Antibody Fv replacements against the putative copper chaperone CopZ

The target is the putative copper chaperone CopZ from Christensenella, with this sequence: MHKIIKIEGMTCGHCAQRVETLLNQMENVSARVYLEQNAADVDVGAQVSDETLRAVVENAGFQVTSIE

The starting Fv, numbered sequentially along each chain, is: VH: EVKLEESGGGLVQPGGSMKLSCVASGFSKSSRQRNWVRQSPEKGLDWVAEIATFEFLIVTHYAESVKGRFTISRDDSKNSVYLQMNNLRPEDTGIYYCTPLRINKAYWGQGTLVTVSA VL: DVVMTQTPLSLPVSLGDQASISCRSSQSDLEDVGFVILHWFLQKPGQSPKLLIYKNSKLQSGVPERFSGSGSGTDFTLKISRVEAEDLGVYFCSQNWYYIVTFGGGTKLEIK

Computed backbone of the complex, before any changes:
């Protein structure tokens, strides 16, 4: 299942890598972060909820503005 | 079944140009990202370029060693990705592979050989 | 610049031996995450690389259970419990930093 997570507060490549690494740590998640577009492109398994995705990004210190 | 097929390689003189193609089949729609990776005996595996689609935007990135000389592009109607290589150097010699390089879906084509030699 | 260092460069074995291959990332700023996510590929003679292990330890579909991956931080190990002829080839590790993909130099698994 394909989702786009919009993220505020990523200002550098290190921020993007941090988010990408933490999302890819998740079981059944494959993530690619686009720093210049303030977003993550994710493929997720059916059991992965938006709230879990949000929690990972927000616990990393960034704000999720939408998951589509 | 996902299949990737690279083509367009061959022998070229230094300073010359060449265009590689990568055709994908078996995807439900065009892959959102594709990479070129090259392999030589001396340097091993060496990432070259990425092209990705994000919300109708085309995002491209290049290894520093090829920036300004290579251009990656895509044609979604043909499920194809291209690598235009200009001002080729002997160190660009290698087998060029096309692959999405997603964490759990890193499929590689068979590769196409590029030889840059006088 | 991240460098992926594999050891050994060549690993001669007899069939049935255990094999162990190391990969180390030079990524130094892991204080906030504490680890990298690493993948392993096998390239058999005359073939393209194929994904073997992803996310440090997960076996790709169709990969025999004699393969295992382990490690954390920047140090990772691939093990083969009993080497078979079909396991011969070159093993590569890789990691991503943002859009940049970095590969190890390879470890050739070959018969003594």
């Amino acid at each position: 299942m394909h989702k786009i997570i919009k993220i505020e507060g990523m200002t550098c490549g290190h921020c993007a890598q941090r988010v990408e690494t933490l999302l890819n740590q998740m079981e059944n998640v494959s993530a690619r972060v686009y720093l210049e577009q303030n977003a993550a492109d994710v493929d997720v398994g059916a059991q992965v909820s938006d709230e879990t995705l949000r929690a990972v990004v927000e616990n990393a210190g960034f704000q999720v503005t939408s998951i589509e | 079944e996902v299949k990737l097929e690279e083509s367009g390689g061959g022998l070229v003189q230094p300073g010359g140009s060449m265009k590689l193609s990568c055709v994908a089949s078996g995807f439900s729609k065009s892959s959102r990202q594709r990479n070129w990776v090259r392999q030589s005996p001396e340097k091993g595996l060496d990432w070259v370029a990425e092209i990705a689609t994000f919300e109708f935007l085309i995002v491209t990135h290049y290894a520093e060693s090829v920036k300004g000389r290579f251009t990656i592009s895509r044609d979604d109607s043909k499920n194809s990705v291209y690598l235009q290589m200009n001002n080729l150097r002997p160190e660009d010699t290698g087998i060029y592979y096309c692959t999405p390089l997603r964490i759990n879906k890193a499929y590689w084509g068979q590769g196409t050989l590029v030889t840059v030699s006088a | 610049d991240v460098v992926m260092t594999q050891t050994p460069l060549s690993l001669p074995v007899s069939l049935g031996d255990q094999a162990s291959i190391s990969c180390r990332s030079s990524q130094s700023d892991l204080e906030d995450v504490g680890f990298v996510i690493l993948h392993w590929f096998l390239q058999k003679p005359g073939q393209s690389p194929k994904l073997l292990i992803y996310k440090n330890s997960k076996l790709q579909s169709g990969v025999p259970e004699r393969f295992s991956g382990s490690g954390s931080g920047t140090d990772f190990t691939l093990k083969i419990s009993r080497v078979e002829a079909e396991d011969l080839g070159v093993y590569f590790c890789s990691q991503n930093w943002y859009y940049i993909v970095t590969f190890g130099g390879g470890t050739k698994l070959e018969i003594k």

Every structure and outcome here is a computed prediction, and none has been tested experimentally.

Trial 1. Heavy-chain F54Y ranks lower than the starting design. Phe54, in CDR-H2, lies against the target's Ile4, Tyr34, Gln37, Ala39 and Asp41, a patch made mostly of strand residues. Tyrosine loses the contacts with Tyr34 and Asp41, and its hydroxyl finds no hydrogen bond to the target. The added polar group probably disturbs the ring's fit without offering anything in return.

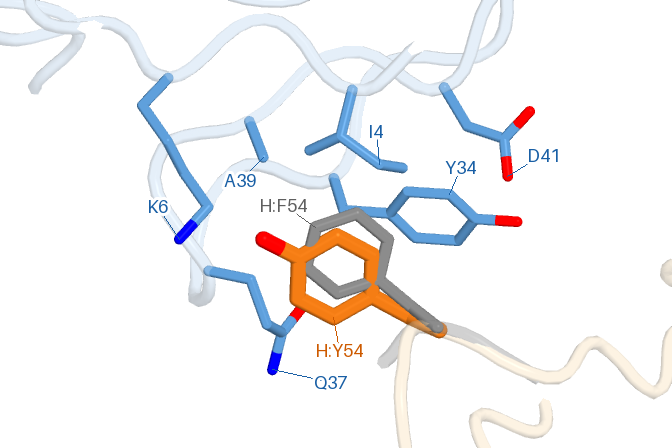
Heavy-chain F54Y near the target's Ile4, Tyr34, Gln37 and Ala39, with the old side chain gray, the new one orange and target residues blue. Throughout, dashed lines are the polar contacts of just the one model drawn; the text goes by what most predictions agree on, which may be fewer bonds.

Trial 2. Heavy-chain R102A with light-chain Y98F ranks about level with the working design, still the starting one. Arg102, in CDR-H3, forms salt bridges with the target's Asp41 and Asp43 and hydrogen bonds with Ser30, all of which alanine gives up. In CDR-L3, Phe98 keeps a backbone hydrogen bond to the target's Gln17, loses the bond to Leu35, and touches Gly13 instead of Ala16. The contacts do not explain why these losses cost so little.

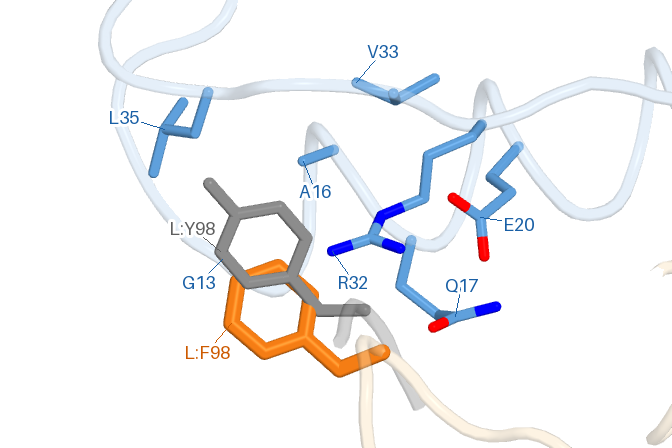
Light-chain Y98F near the target's Gly13, Ala16, Gln17 and Leu35.

Trial 3. Pairing heavy-chain R32L and F54P leaves the ranking essentially unchanged. Heavy-chain Arg32, in CDR-H1, also bridges to the target's Asp41 and Asp43, whereas leucine makes no lasting contact. Pro54 covers less surface than phenylalanine but still meets the target's Tyr34 and Gln37. New hydrogen bonds, from heavy-chain Glu50 and His61 to the target's Tyr34 and Glu36 respectively, may offset the losses.

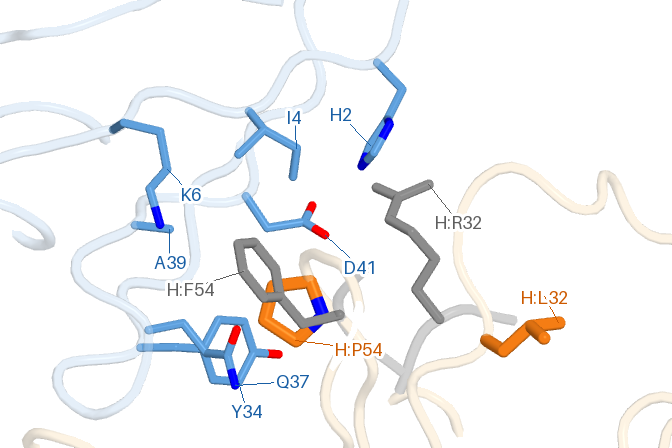
Heavy-chain R32L and F54P near the target's His2, Tyr34, Gln37 and Asp41.

Trial 4. Heavy-chain Q33H and light-chain F35L together rank about the same as the working design. Where Gln33 only grazes the target, histidine rests against its Arg32 and hydrogen-bonds to its Tyr34. In CDR-L1, the smaller Leu35 keeps the target's helical Thr21 but no longer reaches Gln25. A gain and a loss may cancel, or neither may matter much.

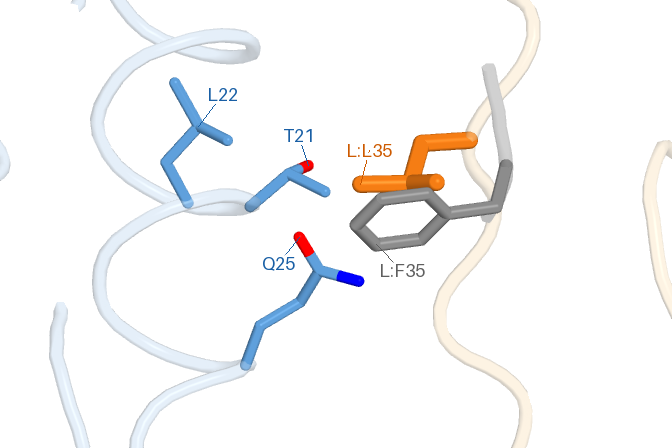
Light-chain F35L beside the target's Thr21, Leu22 and Gln25.

Trial 5. With heavy-chain F56L and light-chain Y98L, the design ranks higher and becomes the working design. Neither residue at heavy-chain position 56 holds a contact with the target. Light-chain Leu98 gives up tyrosine's hydrogen bond to the target's Leu35 backbone, but nestles against Gly13, Ala16 and Gln17 and keeps the backbone bond to Gln17. A branched aliphatic group may suit these small helical residues, though the pairing leaves the credit uncertain.

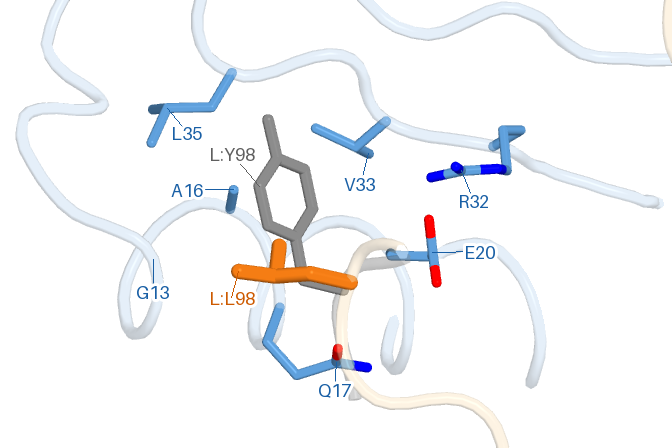
Light-chain Y98L near the target's Gly13, Ala16, Gln17 and Leu35.

Trial 6. Heavy-chain F54Y combined with light-chain Y99I ranks far lower. Tyr54 again loses the target's Tyr34. Light-chain Ile99 stays against the target's Arg32, but lacks tyrosine's hydrogen bond to the Leu35 backbone. The drop is larger than for F54Y alone, which suggests that the light-chain tyrosine matters too, although the working design has changed since that comparison.

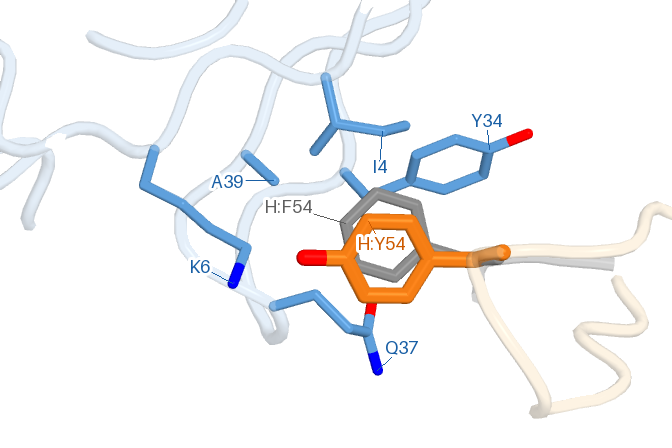
Heavy-chain F54Y near the target's Ile4, Tyr34, Gln37 and Ala39.

Trial 7. The heavy-chain replacements R32L and I103P rank far lower. Leucine forfeits the salt bridges to the target's Asp41 and Asp43, along with a hydrogen bond to His2. Pro103 loosens isoleucine's contact with the target's Ser30, and heavy-chain Phe54 slips off the target's Tyr34. Proline restricts the backbone and may strain CDR-H3. Since R32L was tolerated in trial 3, the lost charge need not be the whole cause.

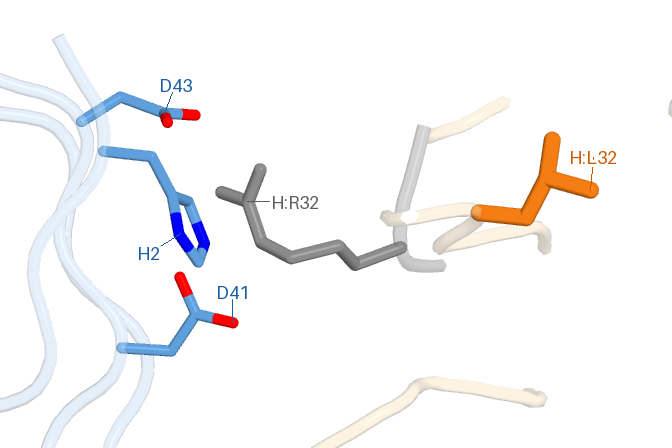
Heavy-chain R32L beside the target's His2, Asp41 and Asp43.

Trial 8. Heavy-chain N104D makes no appreciable difference to the ranking. Asn104 only brushes the target's Ser30, while aspartate lies against the target's Asp43, putting two negative charges together. The nearby heavy-chain arginines may soften the expected repulsion.

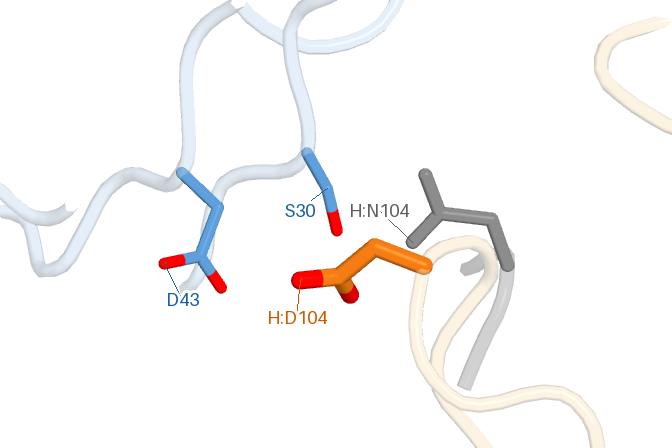
Heavy-chain N104D beside the target's Ser30 and Asp43.

Trial 9. Heavy-chain F54R with light-chain L98Y ranks lower. Arg54 hydrogen-bonds to the target's Gln37 but leaves Tyr34 and Ala39, and neighboring heavy-chain Glu55 loses its salt bridge to the target's Lys6. The restored light-chain Tyr98 reaches the target's Leu35 but stops packing against Ala16 and Gln17. Either replacement could be responsible, as both trade existing packing for different contacts.

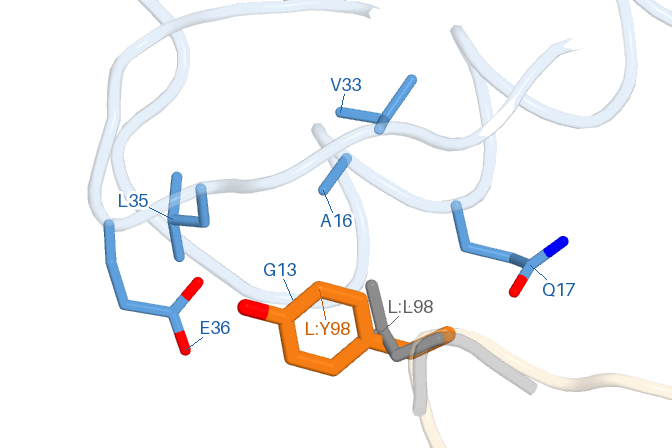
Light-chain L98Y near the target's Gly13, Ala16, Gln17 and Leu35.

Trial 10. On its own, heavy-chain R102M ranks lower. Arginine bridges to the target's Asp41 and Asp43 and hydrogen-bonds to Ser30 and the Asp41 backbone. Methionine is also long but uncharged, and merely rests on Ser30. Length apparently cannot substitute for the guanidinium group here, although the tie in trial 2 shows that losing it is not penalized in every setting.

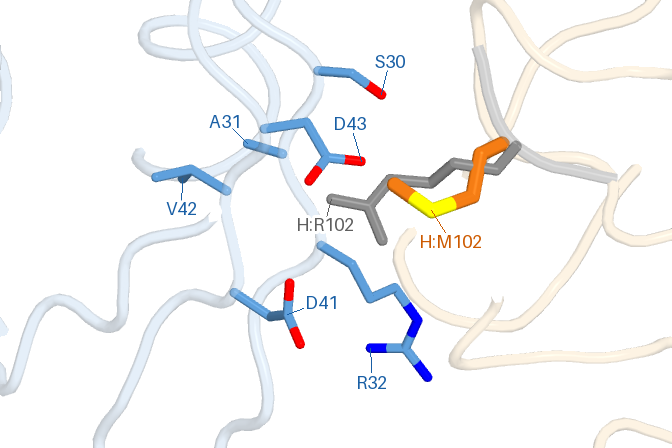
Heavy-chain R102M near the target's Ser30, Asp41 and Asp43.

Trial 11. The ranking holds roughly steady with light-chain L98F. Phenylalanine keeps the contact with the target's Ala16 and the backbone bond to Gln17, and exchanges packing against Gly13 and Gln17 for Leu35. The site seems to accept either nonpolar shape, and Leu98 stays.

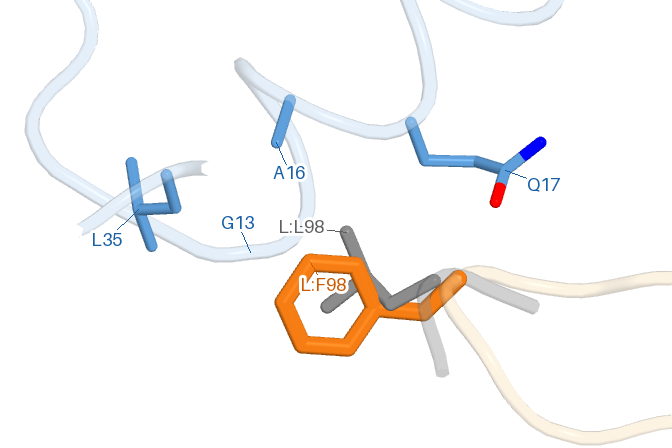
Light-chain L98F among the target's Gly13, Ala16, Gln17 and Leu35.

Trial 12. Heavy-chain R32L together with light-chain F35L ranks lower. Heavy-chain Leu32 again abandons the target's His2, Asp41 and Asp43. Light-chain Leu35 scarcely reaches Thr21 and Gln25 on the target's helix, and light-chain Val33 loses the target's Arg18. Each replacement appeared in an earlier tie, so loosening the strand and helix contacts at once may be harder to absorb.

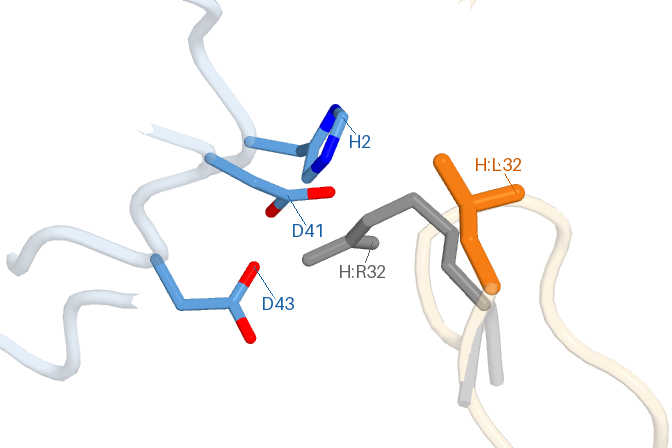
Heavy-chain R32L near the target's His2, Asp41 and Asp43.

Trial 13. Light-chain W97Q ranks higher and is carried forward. Tryptophan lies against the target's His14 and Gln17, while glutamine touches only Gln17. Next door, light-chain Leu98 gains packing and a backbone hydrogen bond with the target's Glu20. A smaller, polar side chain probably suits this polar stretch of helix and lets CDR-L3 settle against it.

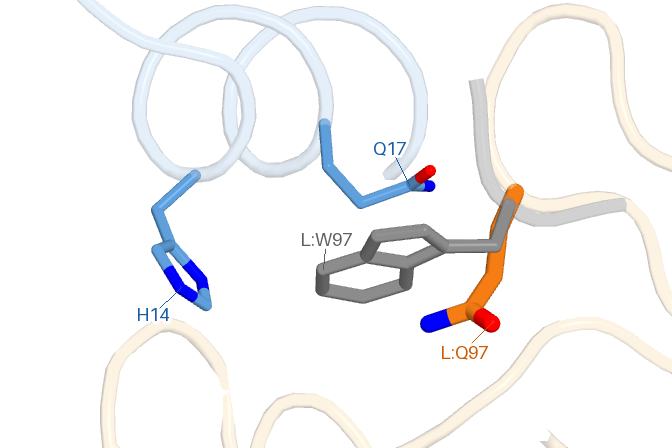
Light-chain W97Q beside the target's His14 and Gln17.

Trial 14. The design ranks lower with heavy-chain R102I and light-chain I37N. Ile102 loses arginine's salt bridges and hydrogen bonds, and heavy-chain Asn104 loses the bonds it now makes to the target's Ser30 and Asp43. Light-chain Asn37 trades packing against the target's Thr21 and Asn24 for a hydrogen bond to Thr21. The result agrees with R102M, but the asparagine's share is unknown.

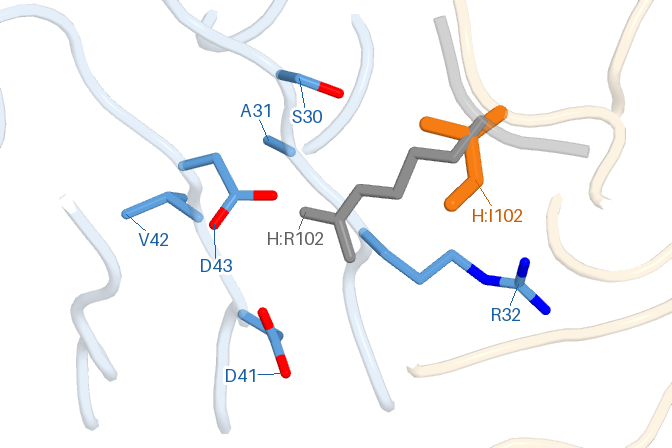
Heavy-chain R102I near the target's Ser30, Asp41 and Asp43.

Trial 15. Heavy-chain R102K with I103R ranks lower. Lysine keeps the positive charge yet forms neither salt bridge to the target's aspartates. Arg103 hydrogen-bonds to the target's Ser30, which isoleucine hardly reaches, but heavy-chain Asn104 again loses its bonds. Charge alone seems insufficient, perhaps because arginine's broad tip can engage several partners at once, though I103R may also contribute.

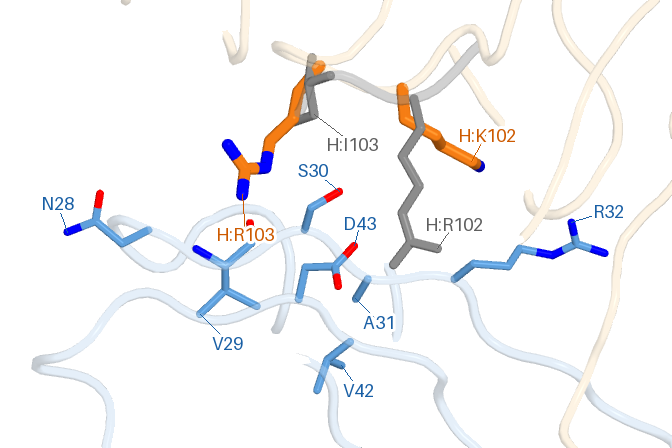
Heavy-chain R102K and I103R near the target's Ser30 and Asp43.

Trial 16. Light-chain K55M ranks on a par with the working design. Lys55, in CDR-L2, donates hydrogen bonds to the backbone of the target's Asn24, Met26 and Val29, where a helix runs into a loop. Methionine lies against Asn24 and Gln25 instead. Heavy-chain Arg102 also rearranges, losing its hydrogen bonds to the target's Ser30 and gaining a salt bridge to Glu20. The new contacts may compensate for the old, and Lys55 stays.

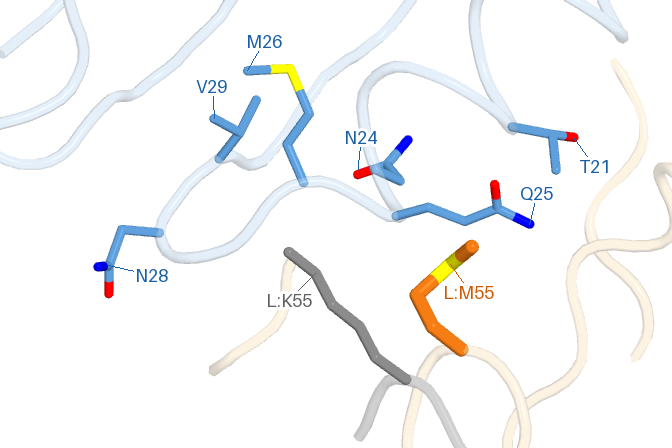
Light-chain K55M near the target's Asn24, Gln25, Met26 and Val29.

Trial 17. Heavy-chain T53R with light-chain N96R ranks higher, and both are kept. Heavy-chain position 53 has no stable target contact before or after. Light-chain Asn96 only skims the target's Gln17, whereas arginine lies against the target's Arg32 despite their like charges. Light-chain Leu98 shifts from the target's Glu20 to Val33, and light-chain Tyr99 gains packing against Tyr34 and a bond to the Leu35 backbone. A reseated CDR-L3 may explain the gain, but neither replacement is tested alone.

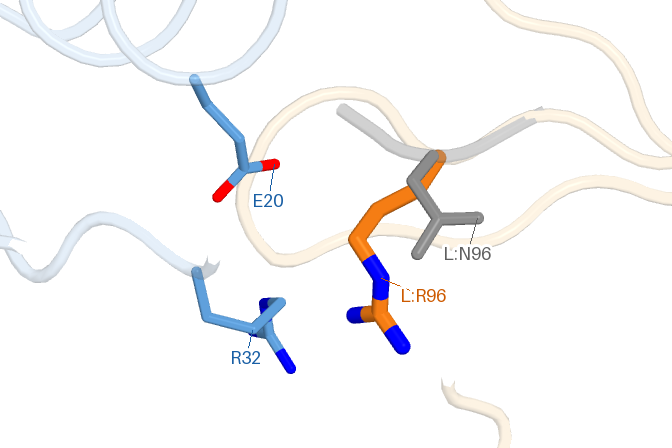
Light-chain N96R near the target's Glu20 and Arg32.

The design from trial 17 is the best overall. It ranks far higher than the start, and its interface is predicted with confidence. It carries heavy-chain T53R and F56L and light-chain N96R, W97Q and Y98L: VH: EVKLEESGGGLVQPGGSMKLSCVASGFSKSSRQRNWVRQSPEKGLDWVAEIARFELLIVTHYAESVKGRFTISRDDSKNSVYLQMNNLRPEDTGIYYCTPLRINKAYWGQGTLVTVSA VL: DVVMTQTPLSLPVSLGDQASISCRSSQSDLEDVGFVILHWFLQKPGQSPKLLIYKNSKLQSGVPERFSGSGSGTDFTLKISRVEAEDLGVYFCSQRQLYIVTFGGGTKLEIK

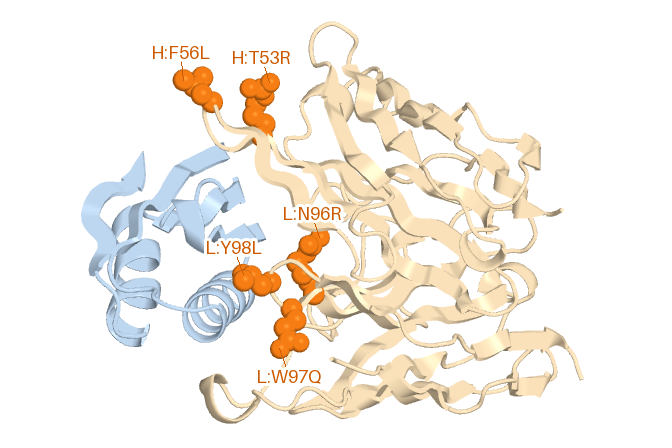
The whole final complex, with the target pale blue, the binder pale orange and side chains that differ from the start as orange spheres.

On the target's strands, the predictions favor arginines at heavy-chain positions 102 and 32, facing Asp41 and Asp43. The evidence is firmer for 102, the one replaced alone. They also favor phenylalanine at heavy-chain 54, covering the target's Ile4, Tyr34 and Ala39, and light-chain Tyr99 bonding to the target's Leu35 backbone.

Along the target's helix, they favor glutamine over tryptophan at light-chain 97 and a nonpolar leucine or phenylalanine at 98, beside the target's Ala16. Light-chain Phe35 and Ile37 cover the target's Thr21, and no design replacing either ranks higher. Light-chain 55 tolerates methionine as well as lysine. Salt bridges from heavy-chain Glu50 and Glu55 and light-chain Asp32 and Lys58 complete the modelled interface, but their importance is untested.

The predictions argue against tyrosine at heavy-chain 54 and methionine at 102. Less directly, because they come in pairs with other replacements, they disfavor arginine at heavy-chain 54, isoleucine or lysine at 102, proline at 103 and isoleucine at light-chain 99. Weakening the strand and helix contacts together also looks worth avoiding.